# Side-chain changes in a nanobody directed at an IclR-type HTH protein

The nanobody covered a largely helical surface of an HTH iclR-type domain-containing protein from Bacillota. This surface combined aliphatic and aromatic side chains with polar and charged ones.

Target sequence: MKLTPAKLRYLLTIAALEKTGDGIRCIDIAVQLGVSRASACRMLSAFAGEGILSQEPDRTVRLTEAGRRMAQGYEDRFGQLYPFFHETLELSPYDARECAMALCASLSQGSMTALCESLDMKAGLPGC

Starting nanobody (VHH, 112 residues): EVQLVESGGGLVQAGGSLRLSCVASGIILSGRWLAWYRQPPGNERDWVATIKGDKTHYADSVKGRFTVSRDNAKNTLYLQMNSLEPEDTATYYCWDILLDIWGQGTLVTVSS

Co-folded model of the target and the binder:
Amino acid sequence: MKLTPAKLRYLLTIAALEKTGDGIRCIDIAVQLGVSRASACRMLSAFAGEGILSQEPDRTVRLTEAGRRMAQGYEDRFGQLYPFFHETLELSPYDARECAMALCASLSQGSMTALCESLDMKAGLPGC
Amino acid sequence: EVQLVESGGGLVQAGGSLRLSCVASGIILSGRWLAWYRQPPGNERDWVATIKGDKTHYADSVKGRFTVSRDNAKNTLYLQMNSLEPEDTATYYCWDILLDIWGQGTLVTVSS
């Protein structure tokens, strides 16, 4: 599934919060992303409907195995692109982040693979 | 909720040293792309340093004087600042690059 930039921010935030072991609620996501609780709840319900999240009996959410693989895949893409923009192109960390996030969200898997293989060969960055 | 909280700022004489801390809650800092930025009075935020794993990178203006490090056991990012100059006067921020999460900043003032 291809995520919009907004959905990607939600997914990565959920993955980071889940690692602390605490249950994740709509309000936790809403506070972290600066969105309304209604917007956060709607997005989390959509993710649950898509099989990315599961809702727990206590009204918290967790990533499914598919959701976790997806989050890890996008984190891996970022880790491959960010050093190219920051180290090779010498962009500021902020600009490098903006470029890497835009490509993470926009590129097809095939295009991303081709780009990462090119970056590994020319820039010595970690493989895809 | 994820929070990054900087501390350790203050007034210091030129040539002095200061260590800043950034303590994280709600997120584990180990393995993450982290940065220090600073905002001089009346200016935009300028990049200072970046750390990921064992790799560090520094702005030319601070290279050789500043060292970024991380203590995973304390979930804390550090910035050791040596040979401070009046031009280093700024509010210093830590930043989680991937999530775009900033701390509230700590003020460092370097007097002549």
């Amino acid at each position: 599934m291809k995520l919009t930039p907004a959905k990607l921010r939600y997914l990565l935030t959920i993955a980071a919060l889940e690692k602390t072991g605490d249950g994740i609620r709509c309000i936790d996501i809403a506070v972290q992303l600066g969105v309304s609780r209604a917007s956060a709840c709607r997005m989390l319900s959509a993710f649950a409907g898509e099989g990315i999240l599961s809702q727990e009996p206590d009204r918290t959410v967790r990533l499914t195995e598919a959701g976790r693989r997806m989050a890890q895949g996008y984190e891996d893409r970022f880790g491959q692109l960010y050093p190219f923009f920051h180290e090779t192109l010498e962009l500021s960390p902020y600009d490098a982040r903006e470029c890497a996030m835009a490509l993470c969200a926009s590129l097809s898997q095939g295009s991303m693979t081709a780009l990462c293989e090119s970056l590994d060969m020319k820039a010595g960055l970690p493989g895809c | 909720e994820v929070q990054l909280v900087e501390s350790g700022g203050g007034l210091v004489q030129a040539g002095g040293s200061l260590r800043l801390s950034c303590v994280a809650s709600g997120i584990i800092l180990s393995g993450r792309w982290l940065a220090w930025y600073r905002q001089p009075p009346g200016n935009e935020r300028d990049w200072v340093a970046t750390i990921k794993g064992d790799k560090t990178h520094y702005a030319d203006s601070v290279k050789g004087r500043f060292t970024v490090s991380r203590d995973n056991a304390k979930n804390t990012l550090y910035l050791q600042m040596n040979s401070l100059e009046p031009e280093d006067t700024a509010t210093y921020y830590c930043w989680d690059i991937l999530l775009d999460i900033w701390g509230q900043g700590t003020l460092v003032t370097v007097s002549s």

Residues are numbered sequentially along each chain, not by an antibody scheme. In the starting model, the binder's N-terminus and I27 lay against the target's early helical stretch, around A16, L17, V31 and Q32. Binder W33 met target F78, Y82 and P83, while framework residues Y37 and W47 lay near target P93. The CDR3 loop ran past target Y94, R97 and L12.

All structures, and all gains, losses and neutral effects described here, were estimated by computation rather than measured. Each variant was compared with the reference, meaning the best design up to that point.

## CDR1 and CDR3 along the target helices

For the W33T variant, the predicted binding affinity declined sharply. In the reference, this CDR1 tryptophan rested against target F78, Y82 and P83, whereas the variant could not be placed on the target with confidence. A small, polar threonine probably could not replace the broad indole ring on such a ring-rich surface.

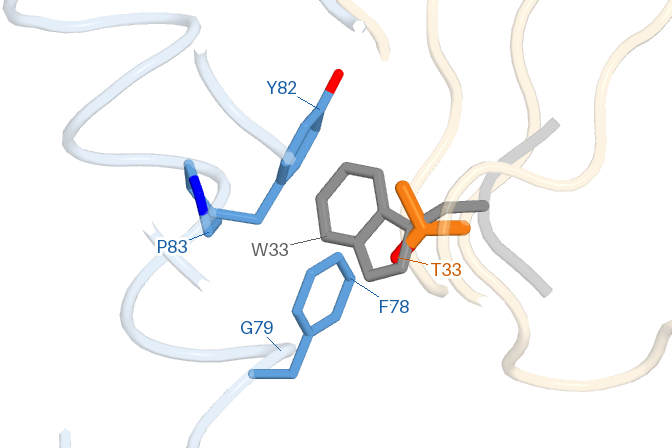
W33T beside target F78, G79, Y82 and P83, with the old side chain in gray, the new one in orange and target residues in blue. The close-ups each come from a single predicted structure, whose polar contacts are dashed; the text counts only contacts that most of the models share.

When I101S was applied to the binder, predicted binding stayed about flat. The CDR3 isoleucine had only grazed target Q32, and the serine formed a hydrogen bond with it. However, binder V2 lost its backbone hydrogen bond to Q32 and its contact with target L17, while binder L99 shifted from target L12 to T13 and A16. Gains and losses appeared to cancel, and the change was not kept.

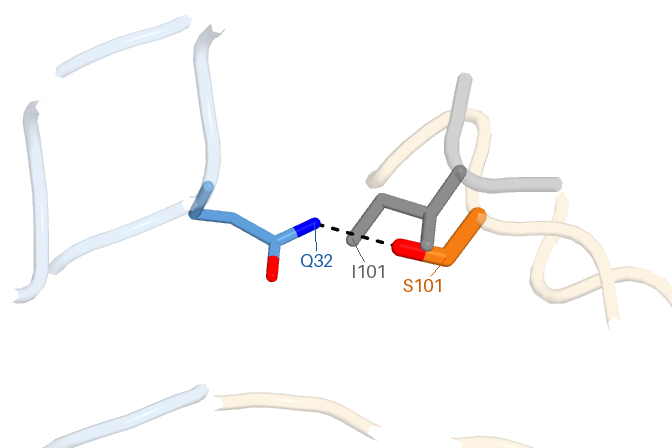
I101S beside target Q32.

The modelled grip of the I97H variant on the target loosened greatly. The CDR3 isoleucine had lain against target Y82 and R97, with a backbone hydrogen bond to the latter. Histidine yielded no reliable model of the complex. Its rigid, polar ring may have been a poor fit for a space occupied by an aliphatic side chain.

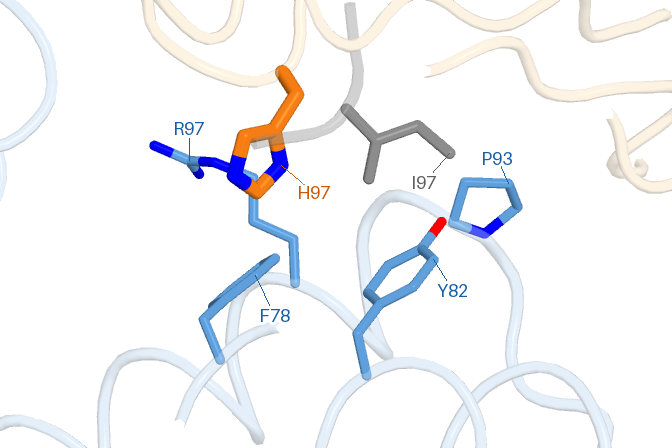
I97H with target F78, Y82, P93 and R97.

The change G26K made the binder's predicted hold on the target tighter. Like the glycine before it, this CDR1 lysine only brushed target A16, L17 and T20. Nearby, binder I28 gained contact with target K19, while binder V2 lost contact with L17. The benefit may have come from a repositioned loop, since the lysine made no firm contact of its own. This variant became the reference.

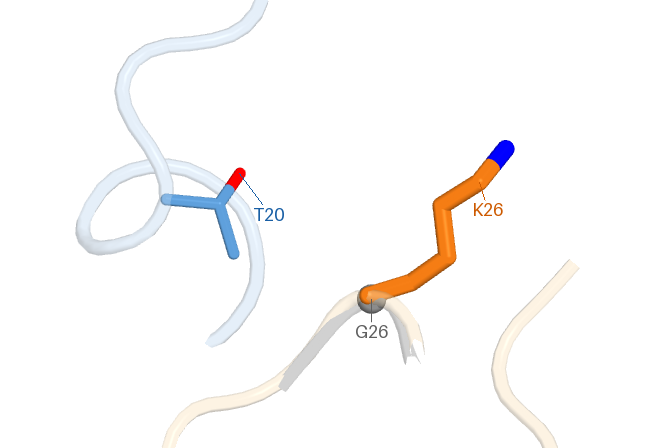
G26K beside target T20.

For W33T, now tested with K26 present, the computed affinity again declined steeply. The tryptophan had covered target F78, G79, Y82 and P83, whereas threonine made only glancing contact with G79. A salt bridge between binder K55 and target E87 also disappeared. The results in both backgrounds suggested that this patch needed a large side chain to cover it.

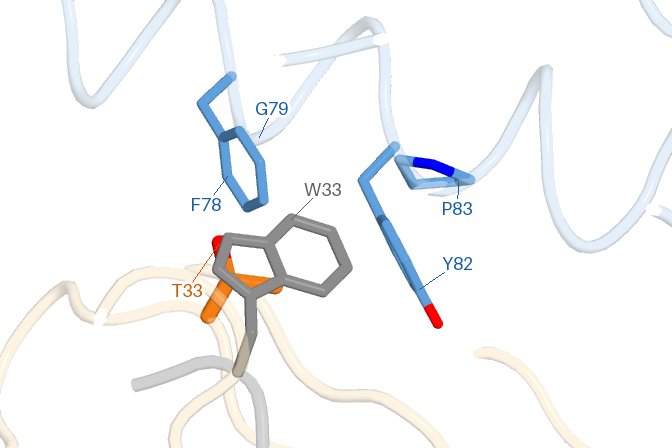
W33T in the K26 background, with target F78, G79, Y82 and P83.

With I28M applied, predicted binding went down. Both side chains lay against target K19 and T20, so the differences arose elsewhere. Binder Y37 gained hydrogen bonds to target Y82 and H86, but binder W33 came away from target F78, Y82 and P83. The new polar contacts apparently did not compensate for the lost aromatic packing, and I28 was retained.

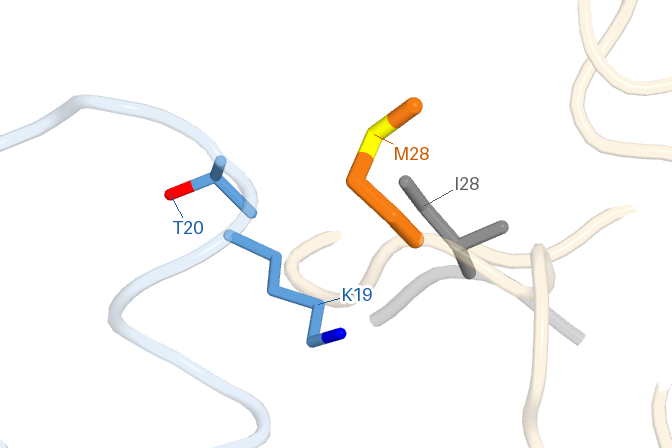
I28M beside target K19 and T20.

## The surface around target Y82 and R97

The modelled grip of the I97M variant tightened. Methionine preserved the contacts with target Y82 and R97, including the backbone hydrogen bond, and also reached target F78. Its longer, flexible, nonpolar chain probably fitted among the aromatic rings better than isoleucine or histidine. Binder W102 gained contact with target Y94, although the K55 salt bridge was lost, as were the contacts of binder W33 with target P83 and binder Y37 with target P93. I97M joined G26K in the reference.

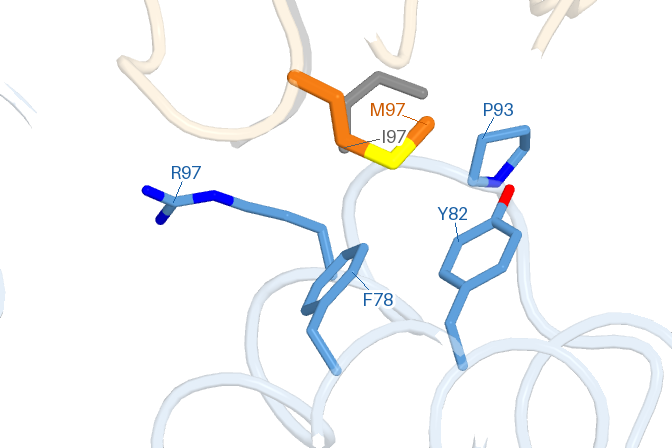
I97M with target F78, Y82, P93 and R97.

The change T50E gave a tighter predicted hold. The CDR2 threonine had scarcely reached target Y82 and P93. Glutamate lay against target Y82 and H86 and formed hydrogen bonds with both. The longer side chain evidently bridged the gap, and its carboxylate was a natural acceptor for a tyrosine hydroxyl and a histidine ring NH. T50E was carried forward with G26K and I97M.

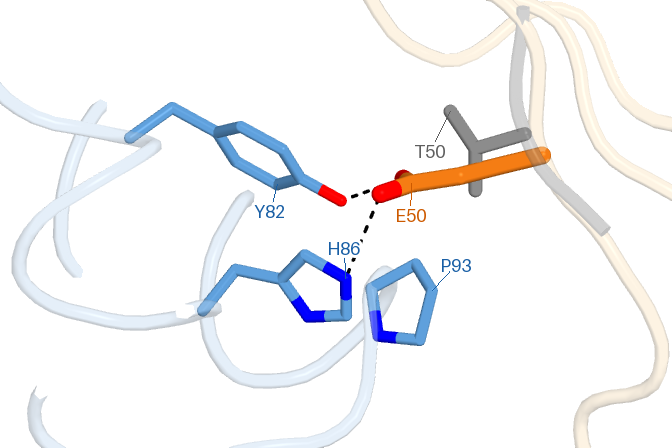
T50E with target Y82, H86 and P93.

For the L98Y variant, the predicted affinity fell markedly. The CDR3 leucine had sat against target E75 and F78 while its backbone formed a hydrogen bond with target R97. No dependable binding arrangement emerged with tyrosine. The larger, stiffer ring may have crowded this site and displaced the loop.

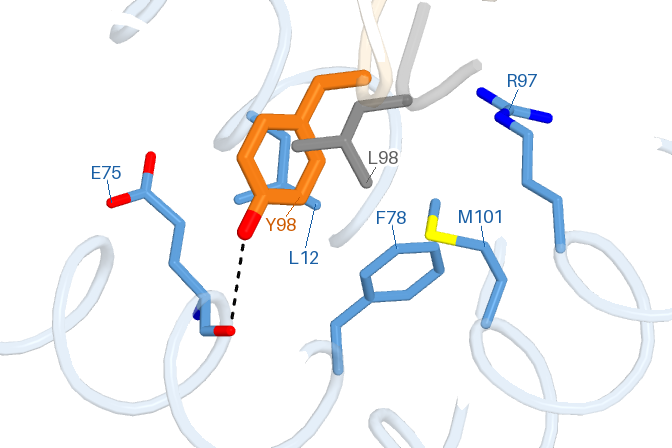
L98Y with target L12, E75, F78, R97 and M101.

When D100E was applied, computed binding went down substantially. The CDR3 aspartate had touched target R97 and lain close to the like-charged target E98. Glutamate kept both features and added a salt bridge to R97, while binder Y37 regained contact with target P93. These contacts did not explain the decline, and the result showed that an added salt bridge need not improve a design.

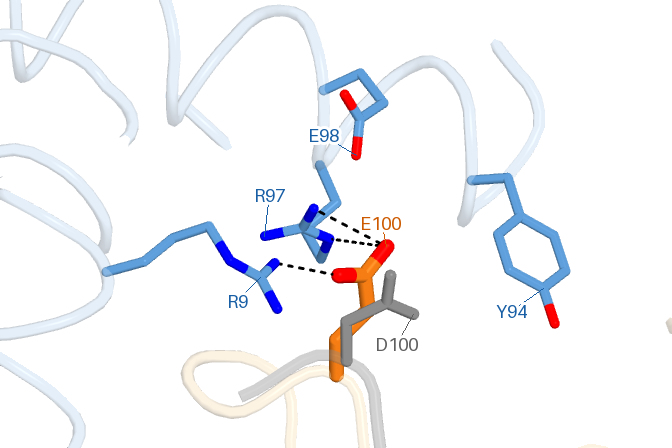
D100E with target R9, Y94, R97 and E98.

The predicted grip of the M97P variant loosened considerably. Proline kept the contact with target F78 and the backbone hydrogen bond to target R97, but no longer nestled against Y82 or R97. Binder Y37 exchanged its hydrogen bond to the target Y94 backbone for bonds to Y82 and H86. Binder E1 and W47 lost contact with target V31 and P93, respectively. The short, constrained ring probably underfilled the site and altered the loop's shape.

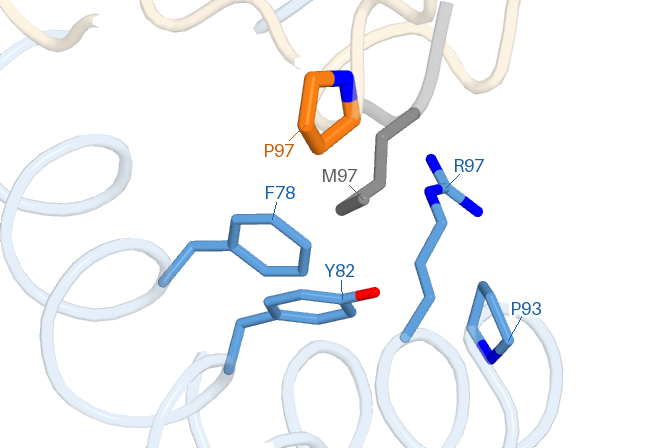
M97P with target F78, Y82, P93 and R97.

## The CDR1 edge and the length of CDR3

The change R32Y left the modelled hold much looser. This CDR1 arginine had only skimmed target A16, and tyrosine made similarly faint contact with target A16, K19 and E75. Binder L98 gained contact with target L12, but binder E50, M97 and L99 lost their packing against target H86, R97 and T13, respectively. The effect therefore seemed indirect, perhaps reflecting a change in how the loops sat on the target.

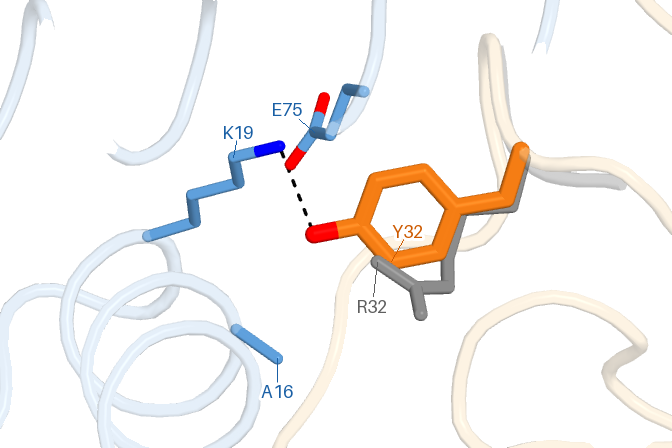
R32Y with target A16, K19 and E75.

For the W95I variant, the computed affinity declined severely. The CDR3 tryptophan had spanned target P93, Y94 and R97, whereas isoleucine made no consistent contact with the target. Binder Y37 again moved from the target Y94 backbone toward Y82 and H86. Binder W47 left target P93, and binder E50 lost its hydrogen bond to Y82. Hydrophobicity alone was apparently insufficient where a wide aromatic face had bridged proline, tyrosine and arginine.

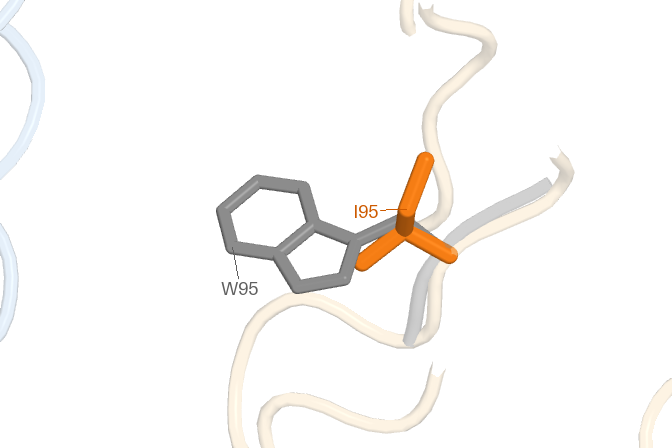
W95I with the old binder laid onto the new pose, where no target residue is close enough to be drawn.

With D100Q applied, predicted binding dropped far below that of the reference. Aspartate had lain against target R97, near target E98, but the glutamine variant gave no trustworthy placement. Although the neutral amide removed a like-charge pairing, this brought no evident benefit. Glutamine and glutamate are both longer than aspartate, so length may have contributed in each case.

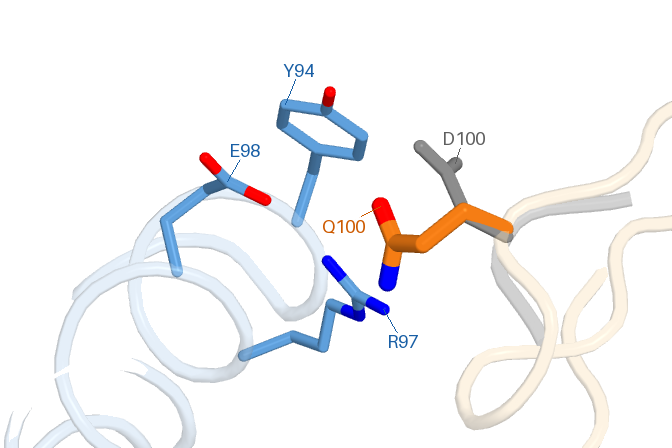
D100Q laid onto the earlier design's pose, with target Y94, R97 and E98.

The modelled grip of the L99R variant loosened drastically. The CDR3 leucine had been seated against target L12, T13 and A16, and with arginine the position of the binder became uncertain. This mostly nonpolar patch probably offered little compensation for burying a long, charged side chain.

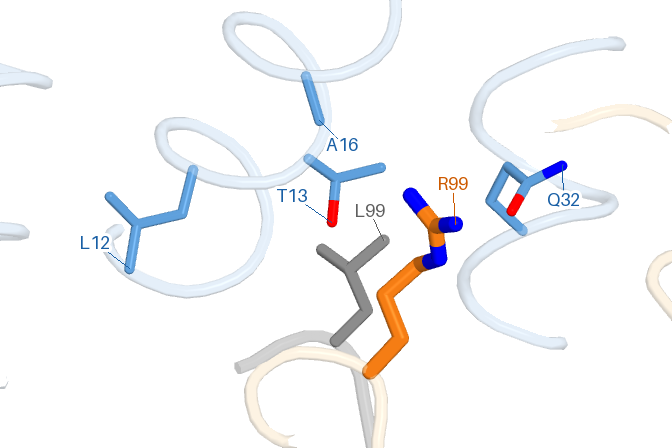
L99R with target L12, T13, A16 and Q32.

The change D100T made the predicted hold far looser. Threonine still touched target R97 and removed the like-charge pairing with target E98. However, binder Y37 lost its bond to the target Y94 backbone, and binder E50 lost its packing against target Y82 and H86 and approached the like-charged target E87. Regained contacts with target P83 and P93 did not appear to offset this. Because threonine is short and glutamate is charged, neither length nor charge alone explained all the results at position 100. Aspartate may have supported the loop through a combination of the two.

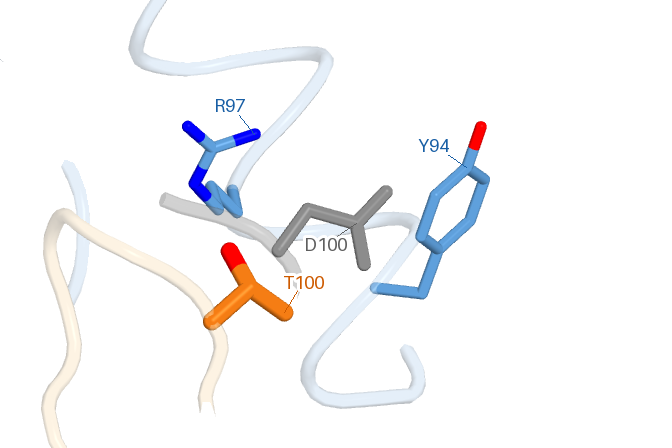
D100T with target Y94 and R97.

For the M97I variant, which restored the starting residue, the predicted affinity declined. Isoleucine retained the contacts with target Y82 and R97 but did not reach F78, and binder L99 withdrew from target T13 and A16. Gains elsewhere, including a hydrogen bond from binder H57 to target E87, were apparently insufficient. The preference for methionine thus persisted with E50 present, and the reference was unchanged.

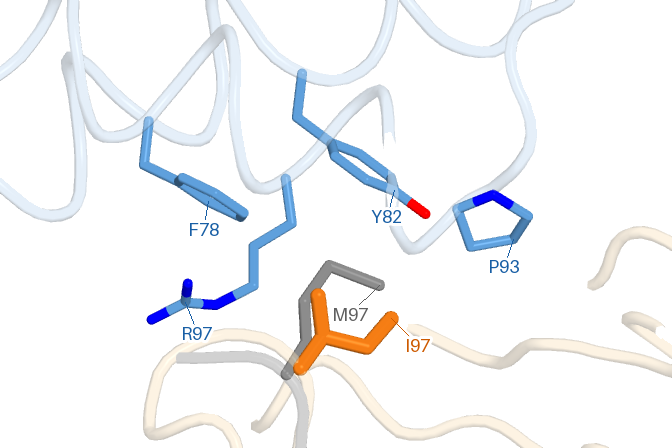
M97I with target F78, Y82, P93 and R97.

## The complete interface

The best design combined G26K, T50E and I97M. It was predicted to bind far better than the starting nanobody, and its interface was modelled with confidence.

Final sequence: EVQLVESGGGLVQAGGSLRLSCVASKIILSGRWLAWYRQPPGNERDWVAEIKGDKTHYADSVKGRFTVSRDNAKNTLYLQMNSLEPEDTATYYCWDMLLDIWGQGTLVTVSS

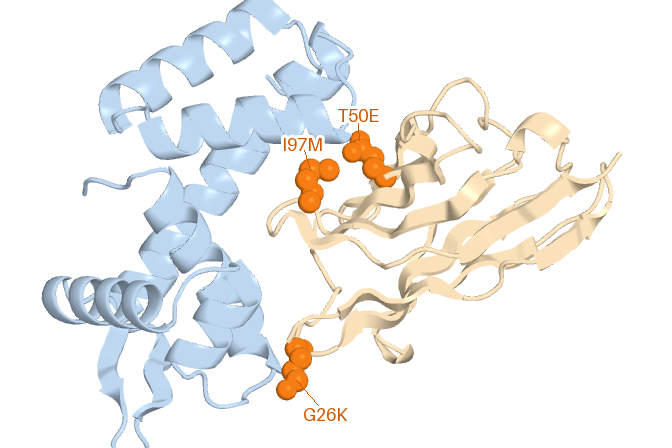
The whole final complex, with the target in pale blue, the binder in pale orange and the side chains that differ from the start as orange spheres.

The predictions favored broad aromatic coverage of two target patches, with binder W33 over F78, G79 and Y82, and binder W95 over P93, Y94 and R97. Between them, they favored a flexible, nonpolar methionine at binder position 97 that reached target F78 as well as Y82 and R97. Leucines suited binder positions 98 and 99, the former holding a backbone hydrogen bond to target R97 and the latter covering target L12, T13 and A16.

Among polar positions, the models preferred glutamate at binder position 50, within hydrogen-bonding reach of target Y82 and H86, and aspartate at position 100 over every alternative tested. In CDR1 they favored K26, I28 and R32, apparently through indirect effects. They disfavored shrinking either of these tryptophans, placing rings at binder positions 97 or 98, and introducing arginine at position 99. New hydrogen bonds or salt bridges did not by themselves signal better predicted binding, particularly when established packing was lost.